Notes on a two-helix minibinder for a YicC-like domain-containing protein

The target is a bacterial YicC-like domain-containing protein, and the binder is a 63-residue minibinder whose two helices lie against it.

Target sequence: MIKSMTAFARESRTGDFGELTWEIRTVNHRYLEPHIRLPEELRSLDVAVRARLGASLQRGKVDCSLRYAPASGAVGALRINVPFVEQLLKAGHEVGSMIGRGAEPSPFEVLRWPGVIQEQEADLDSLTSAAMELLDEAIATLLDTREREGARLEQMLRDRCERLEESVKRVRVQMPEVLASVRRRLAERLSELRAELDPIRLEQEISLLAAKLDVDEEMDRLEAHVAEVRDVLTRKEPVGRRLDFLMQELNREANTLGSKSADVAVTREAVEMKVLIEQMREQVQNLE

Starting binder sequence: VRIKILLAVFLFYLEQLNDVKKAIDDDDGDDDTREYYKEMLKQQQKKLQKSFQSLIRILIRSR

The chemical problem is a mixed surface. Target leucines and valines (Leu186, Leu190, Leu193, Val264, Val271) offer nonpolar contact, but they sit among basic residues (Arg185, Arg189, Arg201, Arg268, Lys274) and acidic ones (Glu205, Glu278, Glu282). A loop at Ser261 to Asp263 adds exposed backbone. A binder must cover the nonpolar parts while placing its charges sensibly. In the starting design, helix 1 runs along the target's Arg185 to Leu193 stretch, and helix 2 faces Thr267 to Lys274. Binding here means a computed prediction, and the structures are modelled too; nothing has been measured.

1. Logged K4Q + F12L + E15Q + E39D. Predicted affinity for the target: maintained, or nearly so. The parent sequence stays as it was. On helix 1, binder Lys4 hydrogen-bonds to the backbone of target Leu193 and Arg194; Gln4 keeps only the contact with Ala195. Leu12 still touches Arg185 but no longer Val182. Gln15 loses the salt bridges that Glu15 makes with Arg185 and Arg189, and on helix 2 Asp39 loses the one to Lys274. The contacts do not explain why so many losses leave the prediction level.

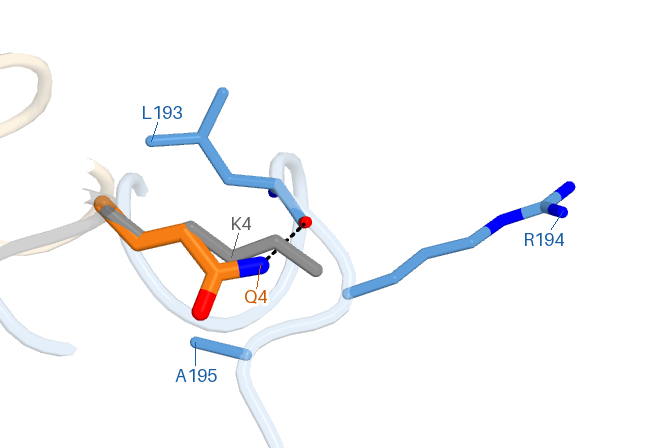
K4Q beside target Leu193, Arg194 and Ala195, with the old side chain in gray, the new one in orange and the target in blue. The close-ups each come from a single predicted structure, whose polar contacts are dashed; the description keeps to bonds found in a majority of the models.

2. Computed for A8H + F12H: far weaker predicted binding to the target. The parent sequence is kept. Both positions are on helix 1, where Ala8 sits against target Arg189 and Leu190, and Phe12 against Val182 and Arg185. The model does not settle on a reliable placement for the variant, so its new contacts cannot be read. Histidine is more polar than either residue it replaces, and that may suit these contacts poorly.

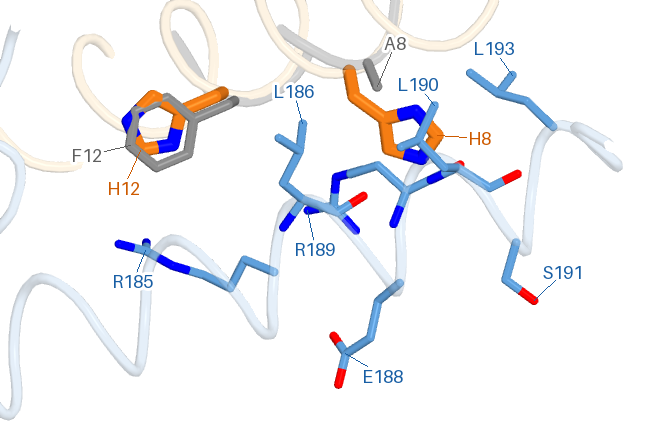
A8H and F12H, laid onto the earlier design's pose, near target Arg185, Arg189, Leu190 and Leu193.

3. According to the prediction, the F12L + V20I variant binds the target better than the parent sequence, and it becomes the new parent. Leu12 gives up Phe12's contact with target Val182 and keeps the one with Arg185. Further along helix 1, Ile20 touches Thr267 only lightly, as Val20 does. On helix 2, Lys47 gains a hydrogen bond to the backbone of Ser261 while Gln44 loses its own. These contacts do not account for the gain, and the two mutations are not separated.

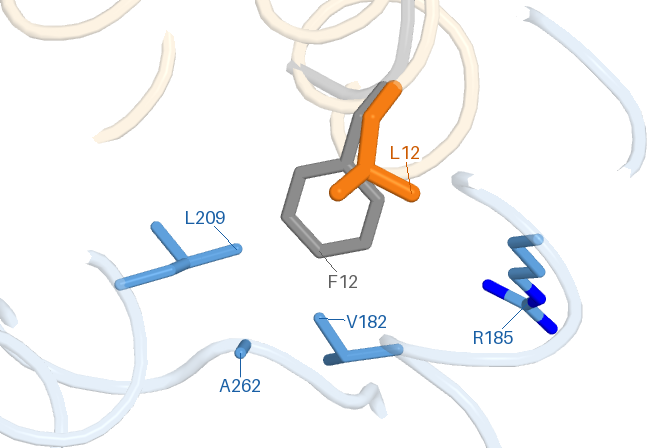
F12L near target Val182, Arg185, Leu209 and Ala262.

4. Logged V1N + E15V + Y36L. Predicted affinity for the target: worsened. The parent sequence stays. Asn1, in the leading loop, still reaches target Leu197. Val15 keeps a slight contact with Arg185 but cannot form Glu15's salt bridges with Arg185 and Arg189. On helix 2, Leu36 covers the same Val271, Lys274 and Val275 as Tyr36, without an aromatic ring. Losing that ring is one plausible cost, though the variant does not isolate it.

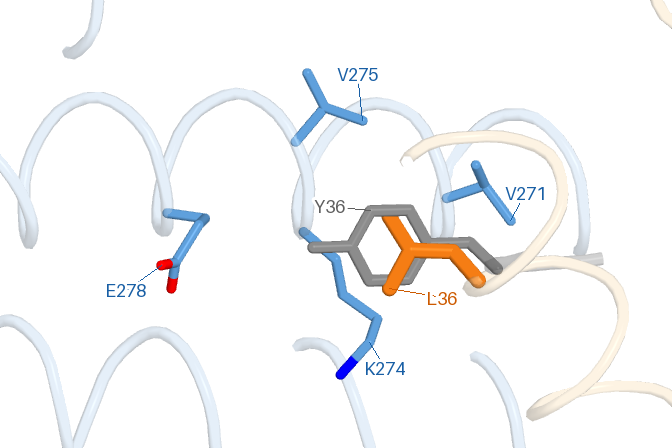
Y36L over target Val271, Lys274, Val275 and Glu278.

5. Computed for L7N + E15R: far weaker predicted binding to the target. The parent sequence is unchanged. Both mutations are on helix 1. Asn7 stays against target Leu193, but puts a polar side chain where Leu7 is nonpolar. Arg15 replaces an acid that pairs with Arg185 and Arg189, and so brings positive charge up to positive charge. Either mismatch could contribute, and the pair cannot be divided here.

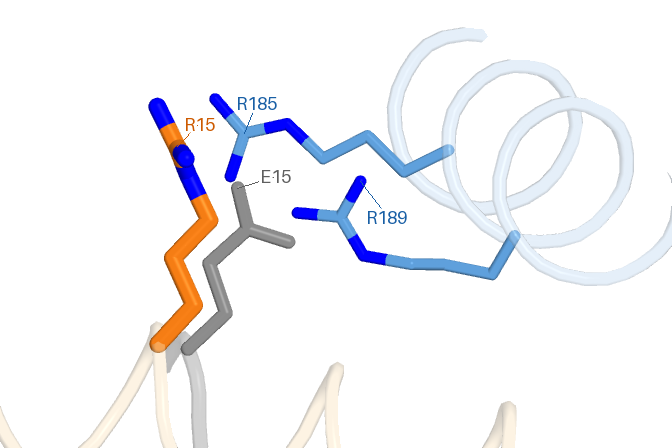
E15R facing target Arg185 and Arg189.

6. According to the prediction, the I5F + L11M + D26E + D32R variant binds the target better than the parent sequence. All four mutations are carried forward. On helix 1, Phe5 keeps the contact with target Glu205 but not Ile5's contact with Leu197, and Met11 stays on Arg189 as Leu11 does. Residue 26 has no steady target contact before or after. At the start of helix 2, Asp32 is also without a steady partner, whereas Arg32 lies against Glu278 and forms a salt bridge with Glu282. That new pairing of opposite charges probably helps, but the other mutations may share in the gain.

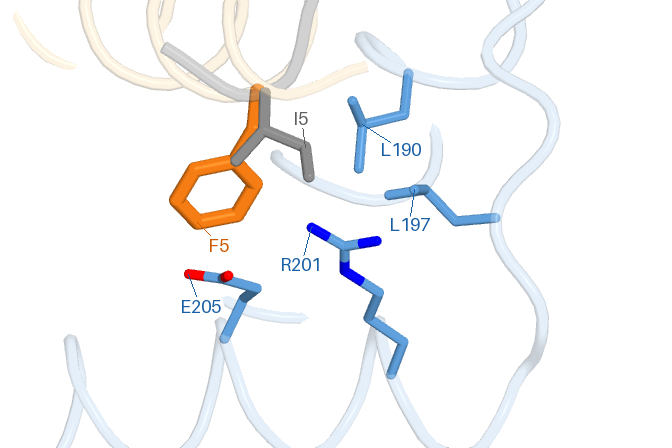
I5F near target Leu190, Leu197, Arg201 and Glu205.

7. Logged F5L + L12K + R32K + M40F. Predicted affinity for the target: worsened. The parent sequence stays. Leu5 touches target Leu190 and Glu205. Lys12 gives up Leu12's contacts with Arg185 and Leu186 for a hydrogen bond to the backbone of Ala262. Lys32 only grazes Glu278 and loses the salt bridge to Glu282. On helix 2, Phe40 spreads over more of the target than Met40, adding Asn255, Ala270 and Val271. Wider contact there does not rescue the variant; replacing nonpolar Leu12 with a charged side chain is one likely cost.

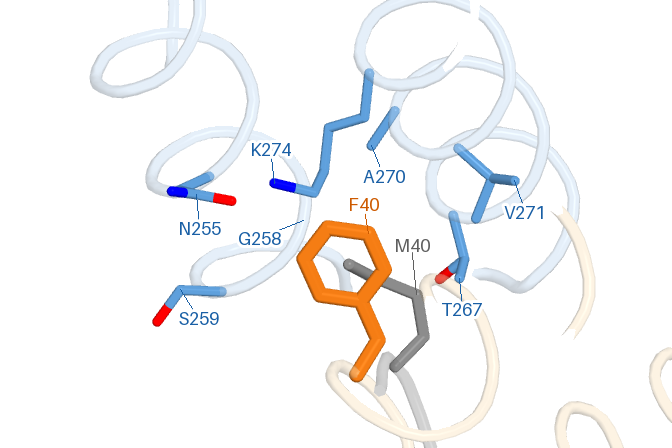
M40F near target Asn255, Gly258, Thr267, Ala270, Val271 and Lys274.

8. Computed for V1I + K4L + M11A + K47E: weaker predicted binding to the target. The parent sequence is kept. Ile1 still touches target Leu197, and Ala11 still touches Arg189 with a smaller side chain. Leu4 keeps the contacts with Leu193 and Ala195 but loses Lys4's hydrogen bonds to the backbone of Leu193 and Arg194. Near the end of helix 2, Glu47 loses Lys47's hydrogen bonds to the backbone of Ser259 and Ser261. The lost bonds at 47 may matter, although four mutations arrive together.

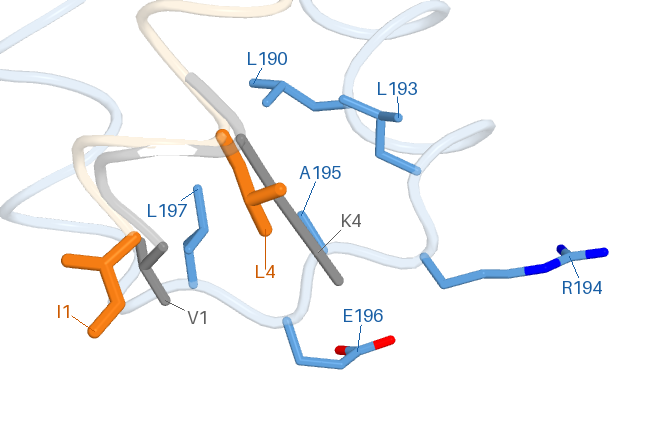
K4L and V1I near target Leu190, Leu193, Arg194, Ala195 and Leu197.

9. According to the prediction, the V1M + Q16L + Y36F variant binds the target better than the parent sequence, and it takes over as parent. Met1 moves from target Leu197 to Arg201 and Leu202. On helix 1, Leu16 drops Gln16's hydrogen bond to the backbone of Ala262, keeps the contact with Ala262 and adds Asp263 and Val264. Phe36 keeps Tyr36's contacts with Val271, Lys274 and Val275 and reaches Glu278 as well. The added nonpolar contact at 16 is a reasonable part of the explanation, but the three mutations are not separated.

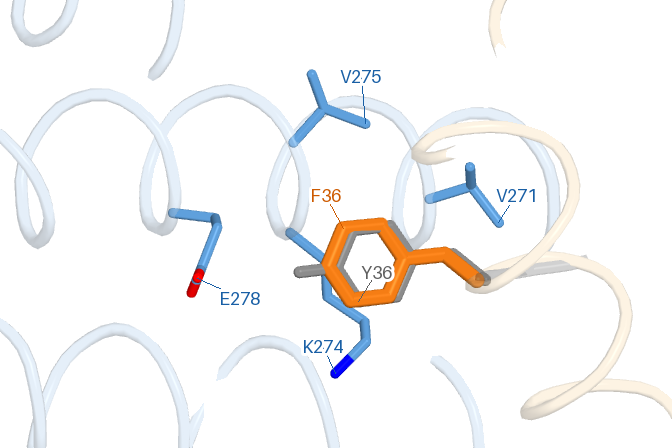
Y36F over target Val271, Lys274, Val275 and Glu278.

10. Logged L16Y + Y37E + Q43L. Predicted affinity for the target: worsened. The parent sequence stays. Tyr16 makes more contacts than Leu16, with hydrogen bonds to target Ser261 and Thr267 and to the backbone of Asp263. On helix 2, Glu37 keeps Val271 but loses Tyr37's contact with Arg268. Leu43 touches Ser259 without Gln43's hydrogen bond to its backbone. More hydrogen bonds at 16 do not secure a better prediction; a charged residue in place of Tyr37 against Val271 may be part of the cost.

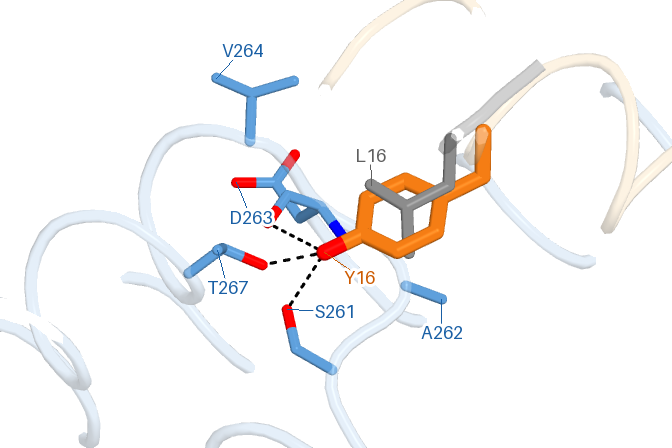
L16Y near target Ser261, Ala262, Asp263, Val264 and Thr267.

11. Computed for K4F + A8Y + K47N: weaker predicted binding to the target. The parent sequence is unchanged. Phe4 keeps target Leu193 but loses Ala195 and the backbone hydrogen bonds of Lys4. Tyr8 covers Arg189, Leu190 and Leu193, where Ala8 touches Leu190 alone. Meanwhile its binder neighbors Leu7 and Met11 lose their contacts with Leu193 and Arg189. Asn47 keeps one of Lys47's two backbone hydrogen bonds, the one to Ser259. Tyrosine is much larger than alanine, so crowding at position 8 is a plausible reason.

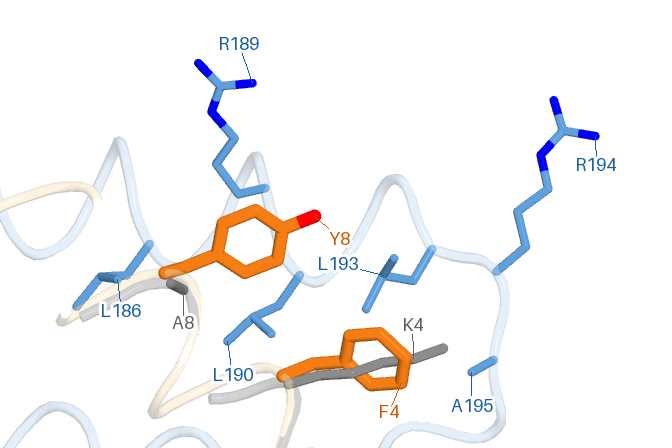
A8Y and K4F near target Leu186, Arg189, Leu190, Leu193 and Ala195.

12. According to the prediction, the K4A + E35R variant binds the target about as well as the parent sequence, which is retained. Ala4 barely reaches target Leu190, Leu193 and Ala195, and the hydrogen bonds of Lys4 to the backbone are gone. On helix 2, Glu35 has no steady partner, whereas Arg35 forms a salt bridge with Glu278, and binder Arg32 gains one to the same residue. The new charge pairing may offset what is lost at position 4.

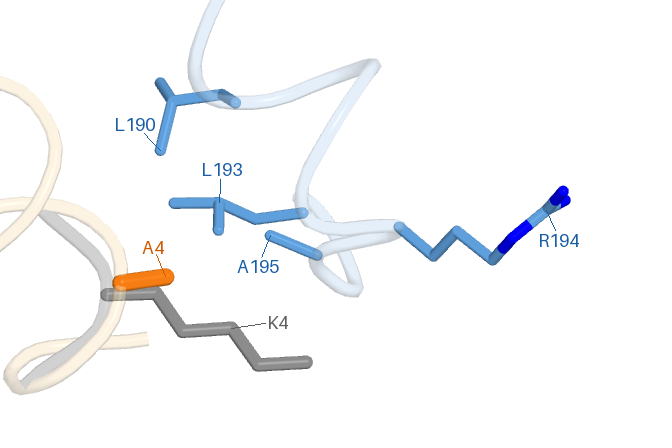
K4A near target Leu190, Leu193, Arg194 and Ala195.

13. Logged K21Q + T33A + E35R. Predicted affinity for the target: maintained, more or less. The parent sequence stays. Residue 21 on helix 1 has no steady target contact before or after. On helix 2, Ala33 touches target Val271 and Val275 as lightly as Thr33 does. Arg35 again pairs with Glu278, and Arg32 joins it, while Gln43 loses its hydrogen bond to the backbone of Ser259. The added salt bridges bring no clear net gain, perhaps because Arg32 already serves this acidic patch.

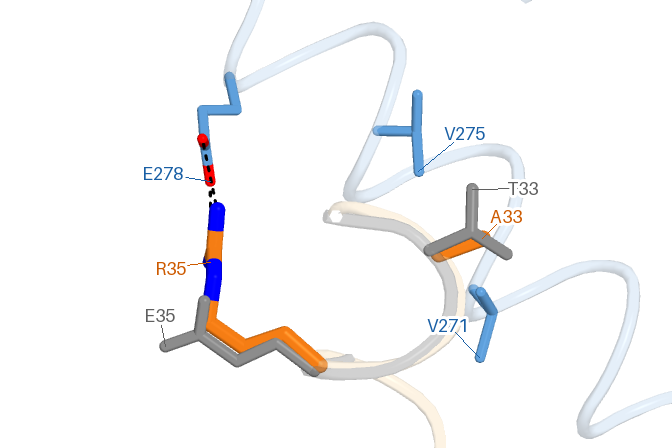
T33A and E35R near target Val271, Val275 and Glu278.

14. Computed for F5A + L16M + I20L + R32K: weaker predicted binding to the target. The parent sequence is kept. Ala5 retains target Glu205 but loses Phe5's contacts with Leu186 and Leu202. Met16 holds Ala262 and gives up Asp263 and Val264. Leu20 stays on Thr267. Lys32 still touches Glu278 but lacks Arg32's salt bridge with Glu282. The small side chain at 5 leaves nonpolar target surface uncovered, a likely contributor among several.

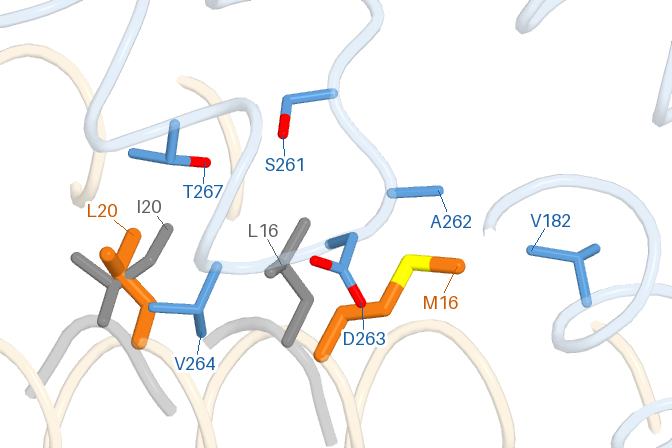
L16M and I20L near target Ala262, Asp263, Val264 and Thr267.

15. According to the prediction, the M1V + F5E + M40Y variant binds the target far worse than the parent sequence, which stays in place. Val1 scarcely touches target Arg201 and loses Leu202. Glu5 forms a salt bridge with Arg201, but it also lies close to the like-charged Glu205 and abandons Leu186 and Leu202. On helix 2, Tyr40 adds Ala270, Val271 and a hydrogen bond to the backbone of Ala254. Putting an acid at 5 in place of a nonpolar ring is the likeliest problem, though not an isolated one.

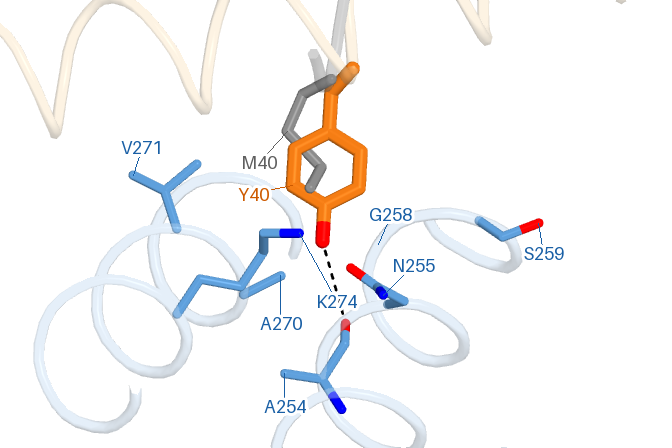
M40Y near target Ala254, Gly258, Ala270, Val271 and Lys274.

16. Logged Y13L + R32E + F36L. Predicted affinity for the target: worsened. The parent sequence stays. Tyr13 on helix 1 only brushes target Leu209, and Leu13 has no steady contact. Glu32 loses the salt bridge with Glu282 and barely meets Glu278. Leu36 keeps Val271, Lys274 and Val275 but not Phe36's contact with Glu278. Reversing the charge at 32 beside two target acids is a probable cost, and losing the ring at 36 may add to it.

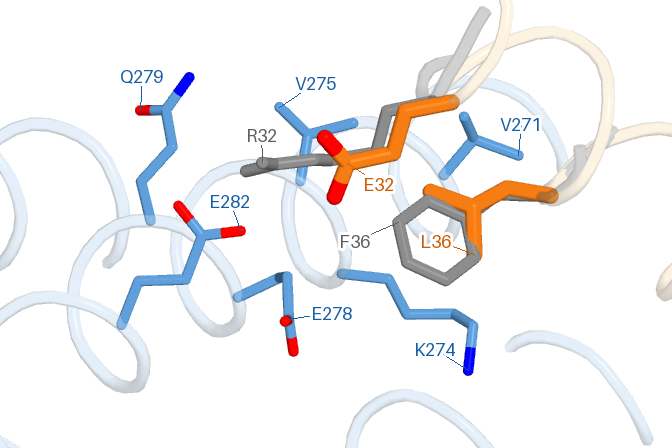
F36L and R32E near target Val271, Lys274, Val275, Glu278 and Glu282.

17. Computed for L7I + M11F + E15R + Y37L: predicted binding to the target is essentially unaltered. The parent sequence is retained. Ile7 stays on target Leu193 and Phe11 on Arg189. Arg15 gives up both salt bridges and sits near the like-charged Arg185. On helix 2, Leu37 keeps Val271 but loses Arg268. The contacts do not show what offsets the poorer charge match at 15. Since Ile7 is nonpolar, the result leaves room for polar Asn7 having done much of the harm in variant 5.

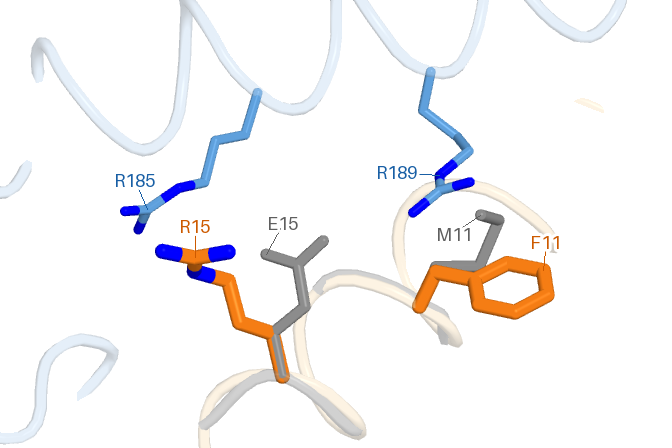
E15R and M11F near target Arg185 and Arg189.

The best design is therefore the variant from paragraph 9. It differs from the starting sequence by V1M, I5F, L11M, F12L, Q16L, V20I, D26E, D32R and Y36F, and is predicted to bind far better than that start.

Final binder sequence: MRIKFLLAVFMLYLELLNDIKKAIDEDDGDDRTREFYKEMLKQQQKKLQKSFQSLIRILIRSR

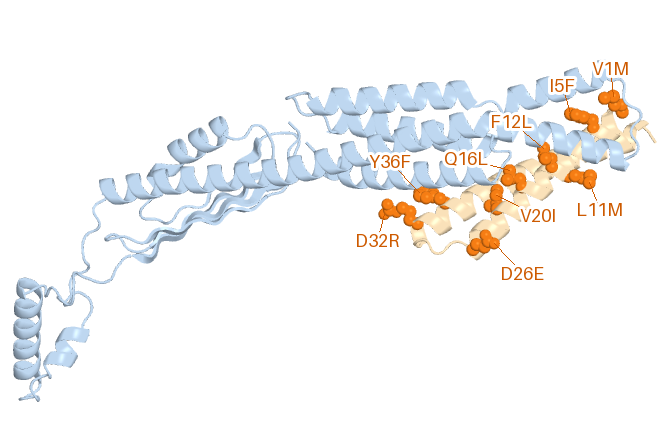
The whole final complex, with the target in pale blue, the binder in pale orange and the side chains that differ from the start as orange spheres.

What this target wants from a binder, as far as the predictions favor anything, is a nonpolar helix 1 with well-placed charges around it. Position 5 favors a large aromatic side chain over target Leu186 and Leu202; the variants with leucine, alanine or glutamate there all do worse, always in company. Position 7 seems to need a nonpolar residue against Leu193, and position 8 a small one. Position 12 favors leucine over lysine or histidine, and position 16 favors leucine near Ala262 and Val264 over tyrosine or methionine.

On helix 2, position 36 favors an aromatic ring, with phenylalanine in the best design and leucine in two weaker variants. Position 32 favors arginine, facing Glu278 and Glu282; lysine and glutamate appear only in weaker variants. Lysine at 47, bonded to the loop backbone, is also worth keeping, though its replacements never come alone.

Some positions look tolerant. Lys4 can become glutamine or alanine with little predicted change in the combinations seen, and a second arginine at 35 adds no clear benefit. Glu15 suits Arg185 and Arg189 on charge grounds, yet its replacements give mixed results. The things to avoid are polar or charged side chains on the nonpolar stretch of helix 1, bulk at position 8, and an acid at 32. Extra contacts alone, as at positions 16 and 40, are no promise of a better prediction.